# Side-chain recognition at a thiamine transport ATP-binding protein

The target is the thiamine transport system ATP-binding protein from Cohaesibacter.

Target sequence: MIRIDHLFIALDDWQMTVSLTVKAGSFCALIGPSGAGKSTILNAIAGFLPHGSGQIFIDGQDMAPLAPADRPVSMLFQDHNLFNHMTVAQNVALGINPTLKLNKQQWQKVHDALDQVELSGMAERLPRALSGGQRQRASLARAILRERPVLLLDEPFAALGPALRKDMLKLVSTLAEKNGQTIIMVTHHPEDARLAADQTALVQDGAIAQVGPSETFFANPTEALKAYMG

Starting binder sequence: MEDELDDLFIAEIVKLLKNPPSFPAAMEFLSEYANAIKKSYGDSGKAKRRLRSLYSRLKQKLEENSDSLSDEERRKIERSVERLFESVLR

All structures and binding effects described here are computed predictions, and none comes from measurement.

## 1. Ser31Val/Tyr33His

If Ser31Val/Tyr33His is tested, it should come out far behind the parent sequence, here the starting binder. In the binder's helix 2, Ser31 hydrogen-bonds to the backbone of target Ala69, and Tyr33 rests against target Pro98 and Thr99. Valine has no hydroxyl for that bond, and histidine offers a smaller ring. Either might matter, but the mutant has no reliable pose to inspect.

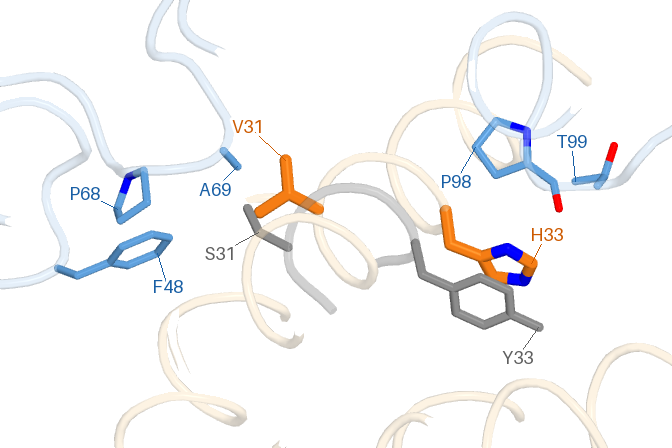
Ser31Val/Tyr33His near target Ala69, Pro98 and Thr99, with old side chains gray, new ones orange and target residues blue. Here and below, any dashes link polar atoms that lie close in one sampled model; only those that persist from model to model count as bonds in the text.

## 2. Phe29Leu/Arg83Ile

The Phe29Leu/Arg83Ile mutant is predicted to bind much less strongly than the parent sequence, and cannot be placed with confidence. Binder Phe29 lies against target Phe83 and Arg142, neighbors that suit an aromatic face, which leucine lacks. Binder Arg83, in helix 4, touches target Pro50, so its replacement may also contribute.

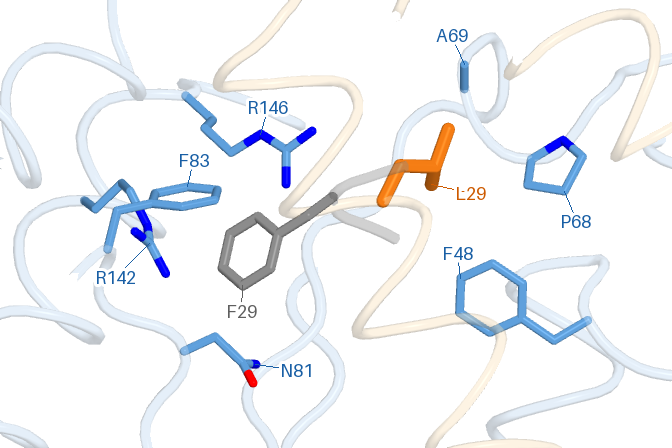
Phe29Leu with target Asn81, Phe83, Arg142 and Arg146.

## 3. Phe9Met/Ser22Tyr/Ala36Tyr

For Phe9Met/Ser22Tyr/Ala36Tyr, the prediction is that binding falls sharply. In the parent, Phe9 of helix 1 meets target Phe83, Ser22 grazes target Asn81, and Ala36 touches target Pro98. The mutant gives up one aromatic contact and adds rings at two small positions. Without a dependable pose, these effects cannot be separated.

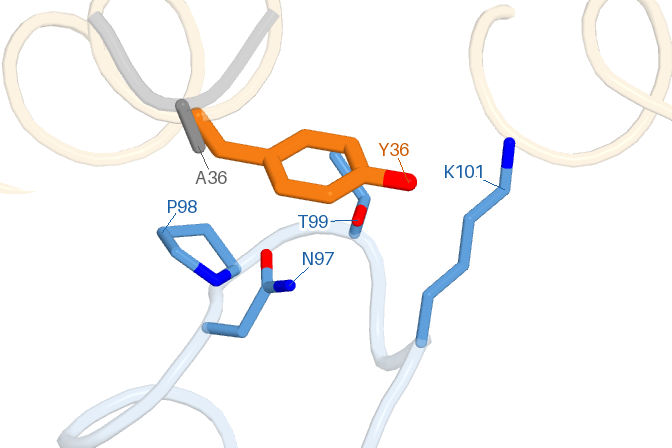
Ala36Tyr, laid onto the parent's pose, with target Asn97, Pro98, Thr99 and Lys101.

## 4. Pro24Tyr/Gly42Pro

In silico, the affinity of Pro24Tyr/Gly42Pro improves greatly over the parent sequence. Binder Pro24, in helix 2, reaches only target Phe77, whereas tyrosine also covers target Asn43, Phe48 and Leu49. A broad ring suits this largely hydrophobic patch and probably buries more of it. Binder Leu84 and Ser87 also gain contacts, with target Pro68 and Ala67 respectively.

Binder position 42 lies in a loop with no lasting target contact, although proline could help by stiffening it. Both substitutions are carried forward in the new parent sequence.

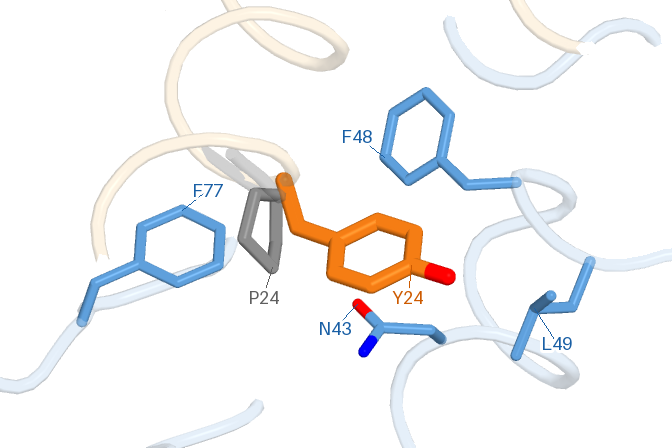
Pro24Tyr with target Asn43, Phe48, Leu49 and Phe77.

## 5. Ser22Ala/Glu32Ser/Leu84Ala

Swap in Ser22Ala/Glu32Ser/Leu84Ala and the predicted result is a much weaker binder with no settled pose. The parent's Glu32 forms salt bridges with target Arg146 and Arg148, which the short, neutral serine cannot reproduce. Alanine also trims the binder's Leu84 where it meets target Pro68, and removes the hydroxyl of its Ser22 near target Asn81. These losses may add up.

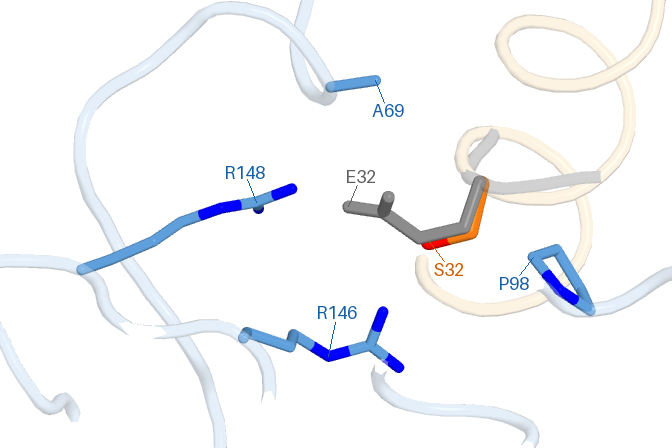
Glu32Ser, laid onto the parent's pose, with target Ala69, Arg146 and Arg148.

## 6. Leu5Val/Lys76Leu

If tested, Leu5Val/Lys76Leu should finish well behind the parent sequence. Binder Leu5, in helix 1, touches target Thr99, and Lys76, in helix 4, forms a salt bridge with target Asp12. Neither replacement keeps a steady contact, presumably because valine is too short and leucine uncharged. New hydrogen bonds to target His85 and Asn81 apparently do not compensate.

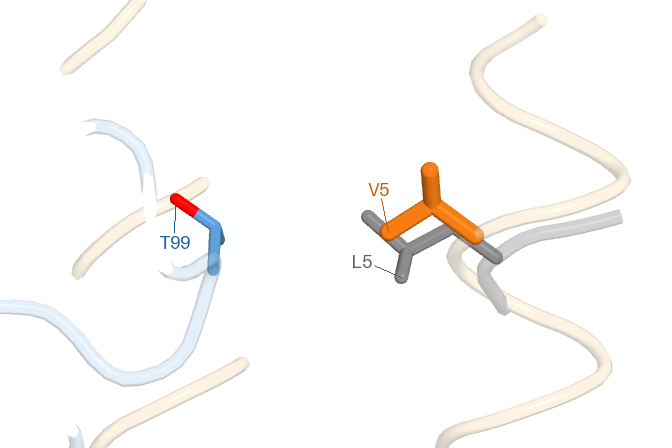
Leu5Val with target Thr99.

## 7. Tyr33His/Ala36Trp

The Tyr33His/Ala36Trp mutant seems, in the model, to bind about as strongly as the parent sequence. Binder His33 keeps target Pro98 but loses Thr99. Trp36 spreads over the target's Asn97, Pro98 and Thr99 loop and hydrogen-bonds to Asn97, so gain and loss may cancel. Histidine is thus tolerated in this setting, which casts some suspicion on Ser31Val in mutant 1. The parent is retained.

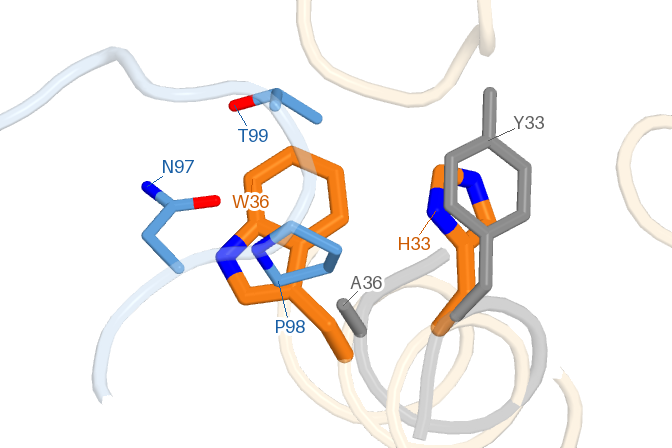
Tyr33His/Ala36Trp with target Asn97, Pro98 and Thr99.

## 8. Glu28Ala/Ala36Leu

The computed verdict on Glu28Ala/Ala36Leu is a steep drop in binding. Binder Glu28 lies against target Phe48 and Phe77, hydrogen-bonds to the backbone of Met75 and pairs with Arg146. Alanine still touches the rings but makes neither polar interaction. Leu36 reaches further target residues, including Gly95 and Ile96, yet the pose shifts and binder Tyr24 leaves target Phe77. Extra contacts at one position need not improve the overall fit.

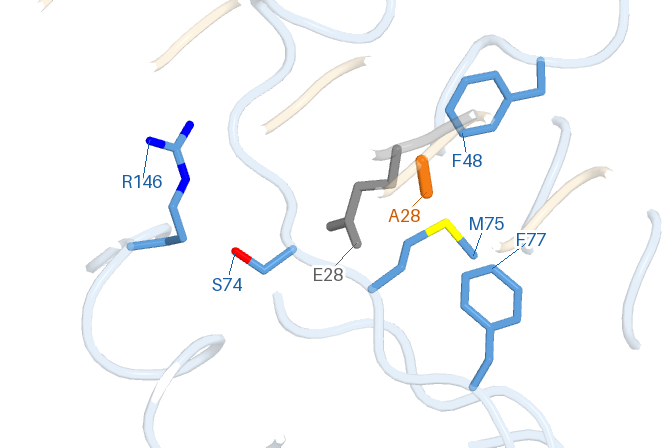
Glu28Ala with target Phe48, Met75, Phe77 and Arg146.

## 9. Leu16Thr/Tyr24Leu/Lys76Asn

In silico, Leu16Thr/Tyr24Leu/Lys76Asn falls far below the parent sequence in affinity and finds no convincing pose. Leucine probably covers less of the patch around target Phe48 than the binder's Tyr24 does, and asparagine cannot keep the salt bridge to target Asp12. Threonine shortens the binder's Leu16, which only brushes target Asn81 and Phe83. No single cause is isolated.

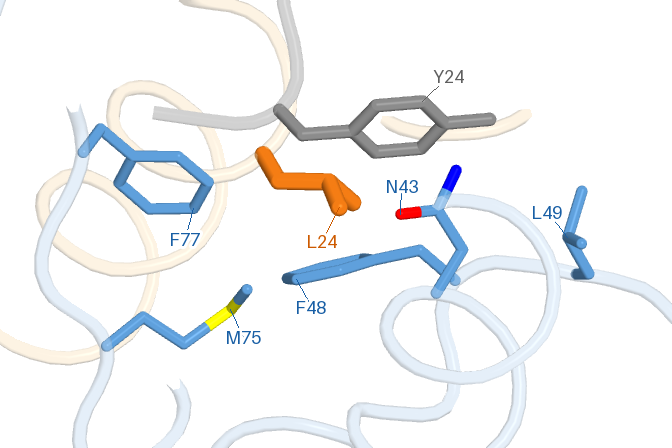
Tyr24Leu with target Asn43, Phe48, Leu49 and Phe77.

## 10. Leu16Thr/Tyr33Leu/Ser87Trp

With Leu16Thr/Tyr33Leu/Ser87Trp swapped in, the binder is expected to be much weaker. Its Trp87, in helix 4, extends the serine's contact with target Ala67 to Pro65 and Leu66. However, binder Thr16 no longer reaches target Phe83, and both Leu33 and Leu5 lose target Thr99. The added surface at position 87 seems not to offset the losses elsewhere.

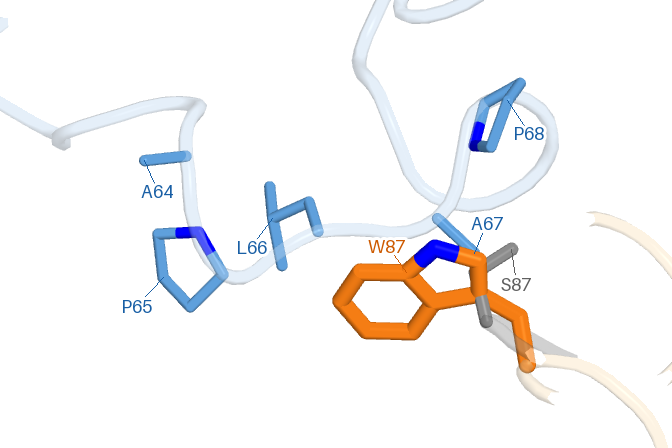
Ser87Trp with target Pro65, Leu66, Ala67 and Pro68.

## 11. Ala25Met/Glu28Ser

On testing, Ala25Met/Glu28Ser should trail the parent sequence by a wide margin. Binder Met25 touches target Phe77 as alanine does, gaining no partner for its extra length. Ser28 stays beside target Phe48 and Phe77 but loses the bonds to Met75 and Arg146. Together with mutant 8, this suggests that a short side chain serves position 28 poorly.

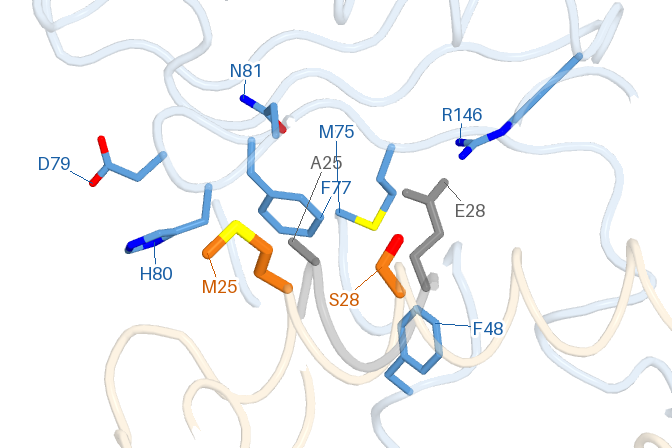
Ala25Met/Glu28Ser with target Phe48, Met75, Phe77 and Arg146.

## 12. Leu16Gln/Ala25Glu

It appears from the prediction that Leu16Gln/Ala25Glu binds far less strongly than the parent sequence. Binder Ala25 sits against target Phe77, where a carboxylate would probably be costly to bury. Glutamine also makes binder position 16 more polar beside target Phe83. The pose is too uncertain to confirm either explanation.

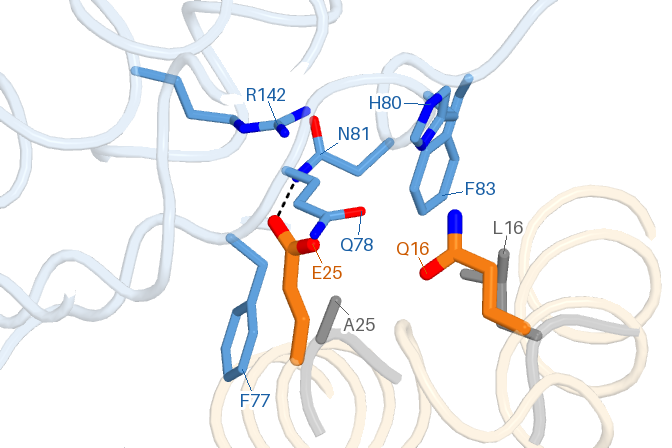
Leu16Gln/Ala25Glu with target Phe77, Asn81, Phe83 and Arg142.

## 13. Leu16Thr/Ala25Val

For Leu16Thr/Ala25Val, the forecast is a large loss of binding, with no trustworthy pose. Valine keeps binder position 25 nonpolar, but may crowd target Phe77. Both new residues are also β-branched and favor helices less than those they replace. Leu16Thr appears in two earlier unfavorable mutants, so valine cannot take the blame alone.

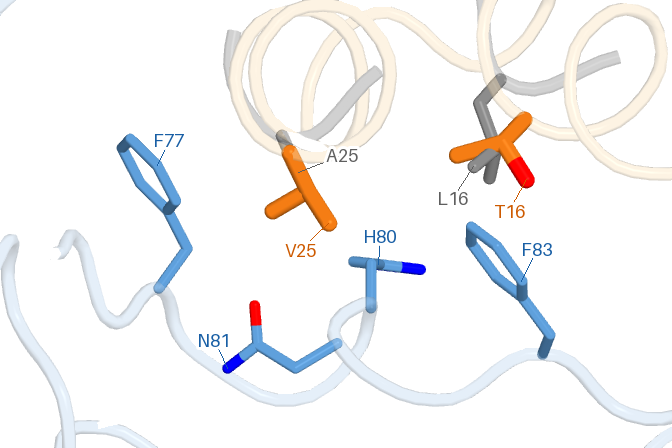
Leu16Thr/Ala25Val with target Phe77, Asn81 and Phe83.

## 14. Glu12Ile/Tyr33Thr

The computed affinity of Glu12Ile/Tyr33Thr declines markedly from that of the parent sequence, and its placement is unresolved. Binder Glu12, in helix 1, lies against target His85, and isoleucine removes a polar group from that neighborhood. Threonine lacks the flat ring that the binder's tyrosine, or histidine in mutant 7, offers to target Pro98. Both changes are plausible causes.

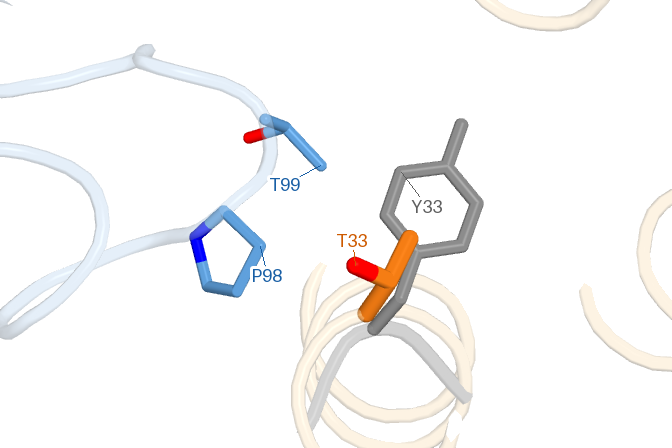
Tyr33Thr with target Pro98 and Thr99.

## 15. Ala25Ser/Leu84Gly

Introduce Ala25Ser/Leu84Gly and the model gives a far weaker binder without a well-defined pose. Serine brings a hydroxyl to the binder's nonpolar contact with target Phe77. Glycine removes the side chain that meets target Pro68 and may loosen helix 4. Every replacement of Ala25 so far accompanies a large predicted loss, though always alongside another substitution.

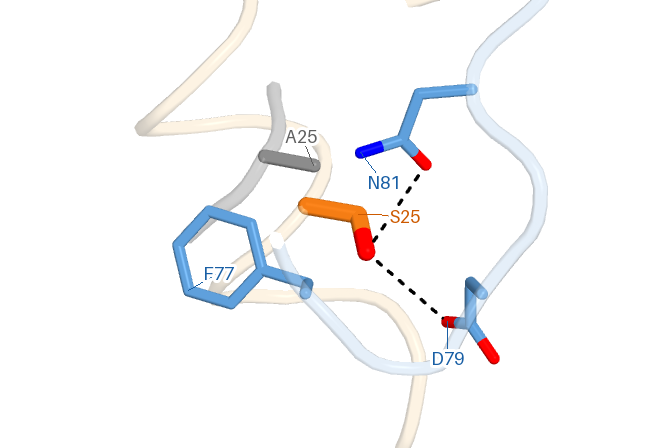
Ala25Ser with target Phe77, Asp79 and Asn81.

## 16. Leu16Trp/Glu28Tyr

If Leu16Trp/Glu28Tyr is tested, it should come out ahead of the parent sequence. Where the binder's leucine only skims the target, Trp16 lies against Asn81, Leu82 and Phe83. Tyr28 retains target Phe48, Phe77 and the hydrogen bond to the Met75 backbone, and adds packing along the strand at Ser74 and Met75.

The salt bridge from position 28 to target Arg146 is gone, so that charge is dispensable here. Alanine and serine may have lacked chiefly the bulk and the reach to the backbone. Both substitutions pass into the new parent sequence, their separate contributions unknown.

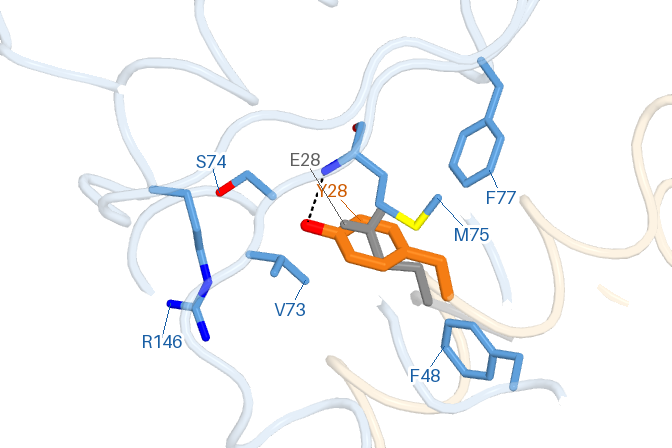
Glu28Tyr with target Phe48, Ser74, Met75, Phe77 and Arg146.

## 17. Leu8Phe/Glu32Asn/Ser80Lys

The Leu8Phe/Glu32Asn/Ser80Lys mutant is predicted to bind more strongly than the parent sequence. In helix 1, binder Phe8 keeps the leucine's contact with target His85 and adds Met86, while neighboring Phe9 gains target Met86 and Leu94. Closer hydrophobic packing is a plausible source of the improvement.

Binder Asn32 trades the salt bridges with target Arg146 and Arg148 for a hydrogen bond to Arg146, so lost charge alone is unlikely to explain mutant 5. Binder position 80, in helix 4, makes no persistent contact before or after. All three substitutions are carried forward.

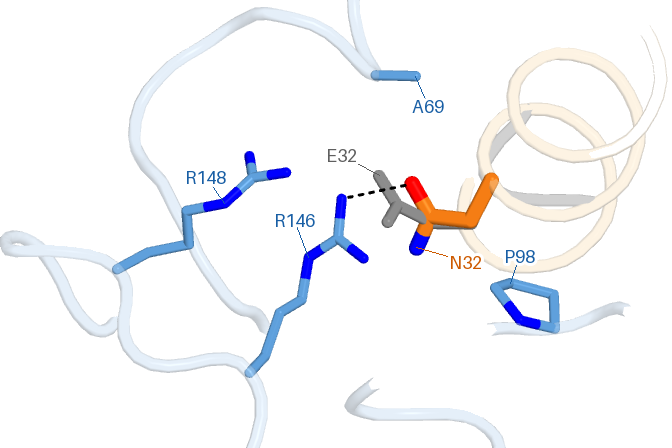
Glu32Asn with target Ala69, Arg146 and Arg148.

## 18. Ile13Val/Ser87Asp

For Ile13Val/Ser87Asp, predicted binding is essentially flat. Binder Val13 just grazes target Phe83, where isoleucine has no steady contact in this parent. Asp87, like serine, only skirts target Ala67 and Pro68. Both positions appear peripheral, and the parent sequence stands.

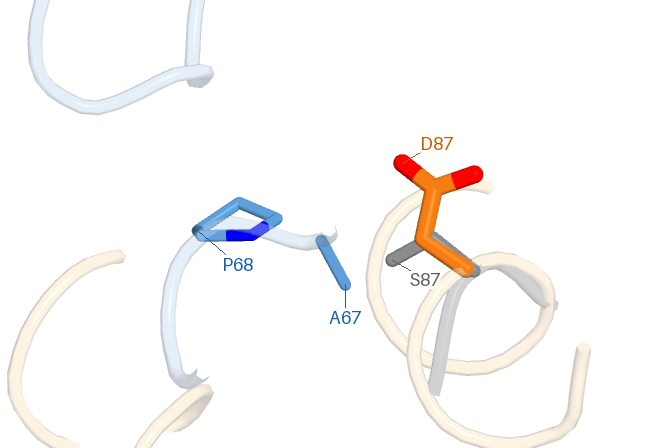
Ser87Asp with target Ala67 and Pro68.

## What the target asks of a binder

Mutant 17 is the best design overall, with a confidently modelled interface and a large predicted gain over the start. It carries Leu8Phe/Leu16Trp/Pro24Tyr/Glu28Tyr/Glu32Asn/Gly42Pro/Ser80Lys.

Final binder sequence: MEDELDDFFIAEIVKWLKNPPSFYAAMYFLSNYANAIKKSYPDSGKAKRRLRSLYSRLKQKLEENSDSLSDEERRKIERKVERLFESVLR

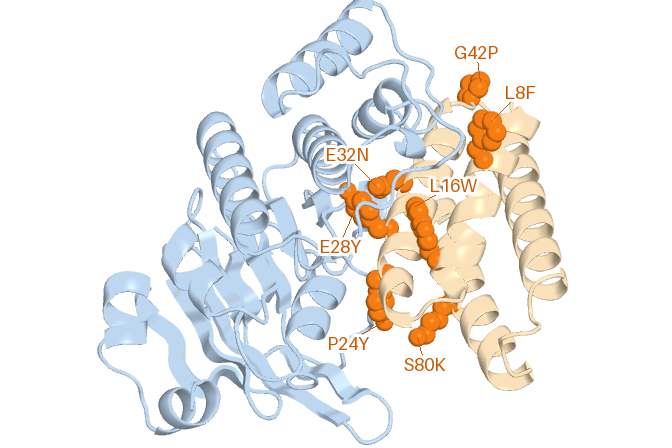
The final complex, with the target pale blue, the binder pale orange and side chains that differ from the start shown as orange spheres.

The predictions favor aromatic side chains over two target surfaces. On one, the binder's Tyr24 and Tyr28 cover the region around target Phe48, Leu49 and Phe77, with a small Ala25 beside Phe77. On the other, binder Phe8, Phe9, Trp16 and Phe29 engage the target loop from Asn81 to Met86. At the edge, binder Tyr33 and Leu5 meet target Pro98 and Thr99, respectively.

The favored polar contacts include hydrogen bonds from binder Tyr28 and Ser31 to the target backbone at Met75 and Ala69, from Asn32 to target Arg146, and from Glu12 to target Asn84. Binder Lys39 pairs with target Asp70, but acidic residues are not required at binder positions 28 and 32.

The predictions disfavor mutants that shorten binder position 28, replace Ala25 or Lys76, put smaller or polar residues at 16, trim Leu84, or strip the rings from 9, 24, 29 or 33. Added bulk at 36 or 87 brings more contacts without a predicted gain. Since every mutant combines substitutions, each of these preferences remains an inference.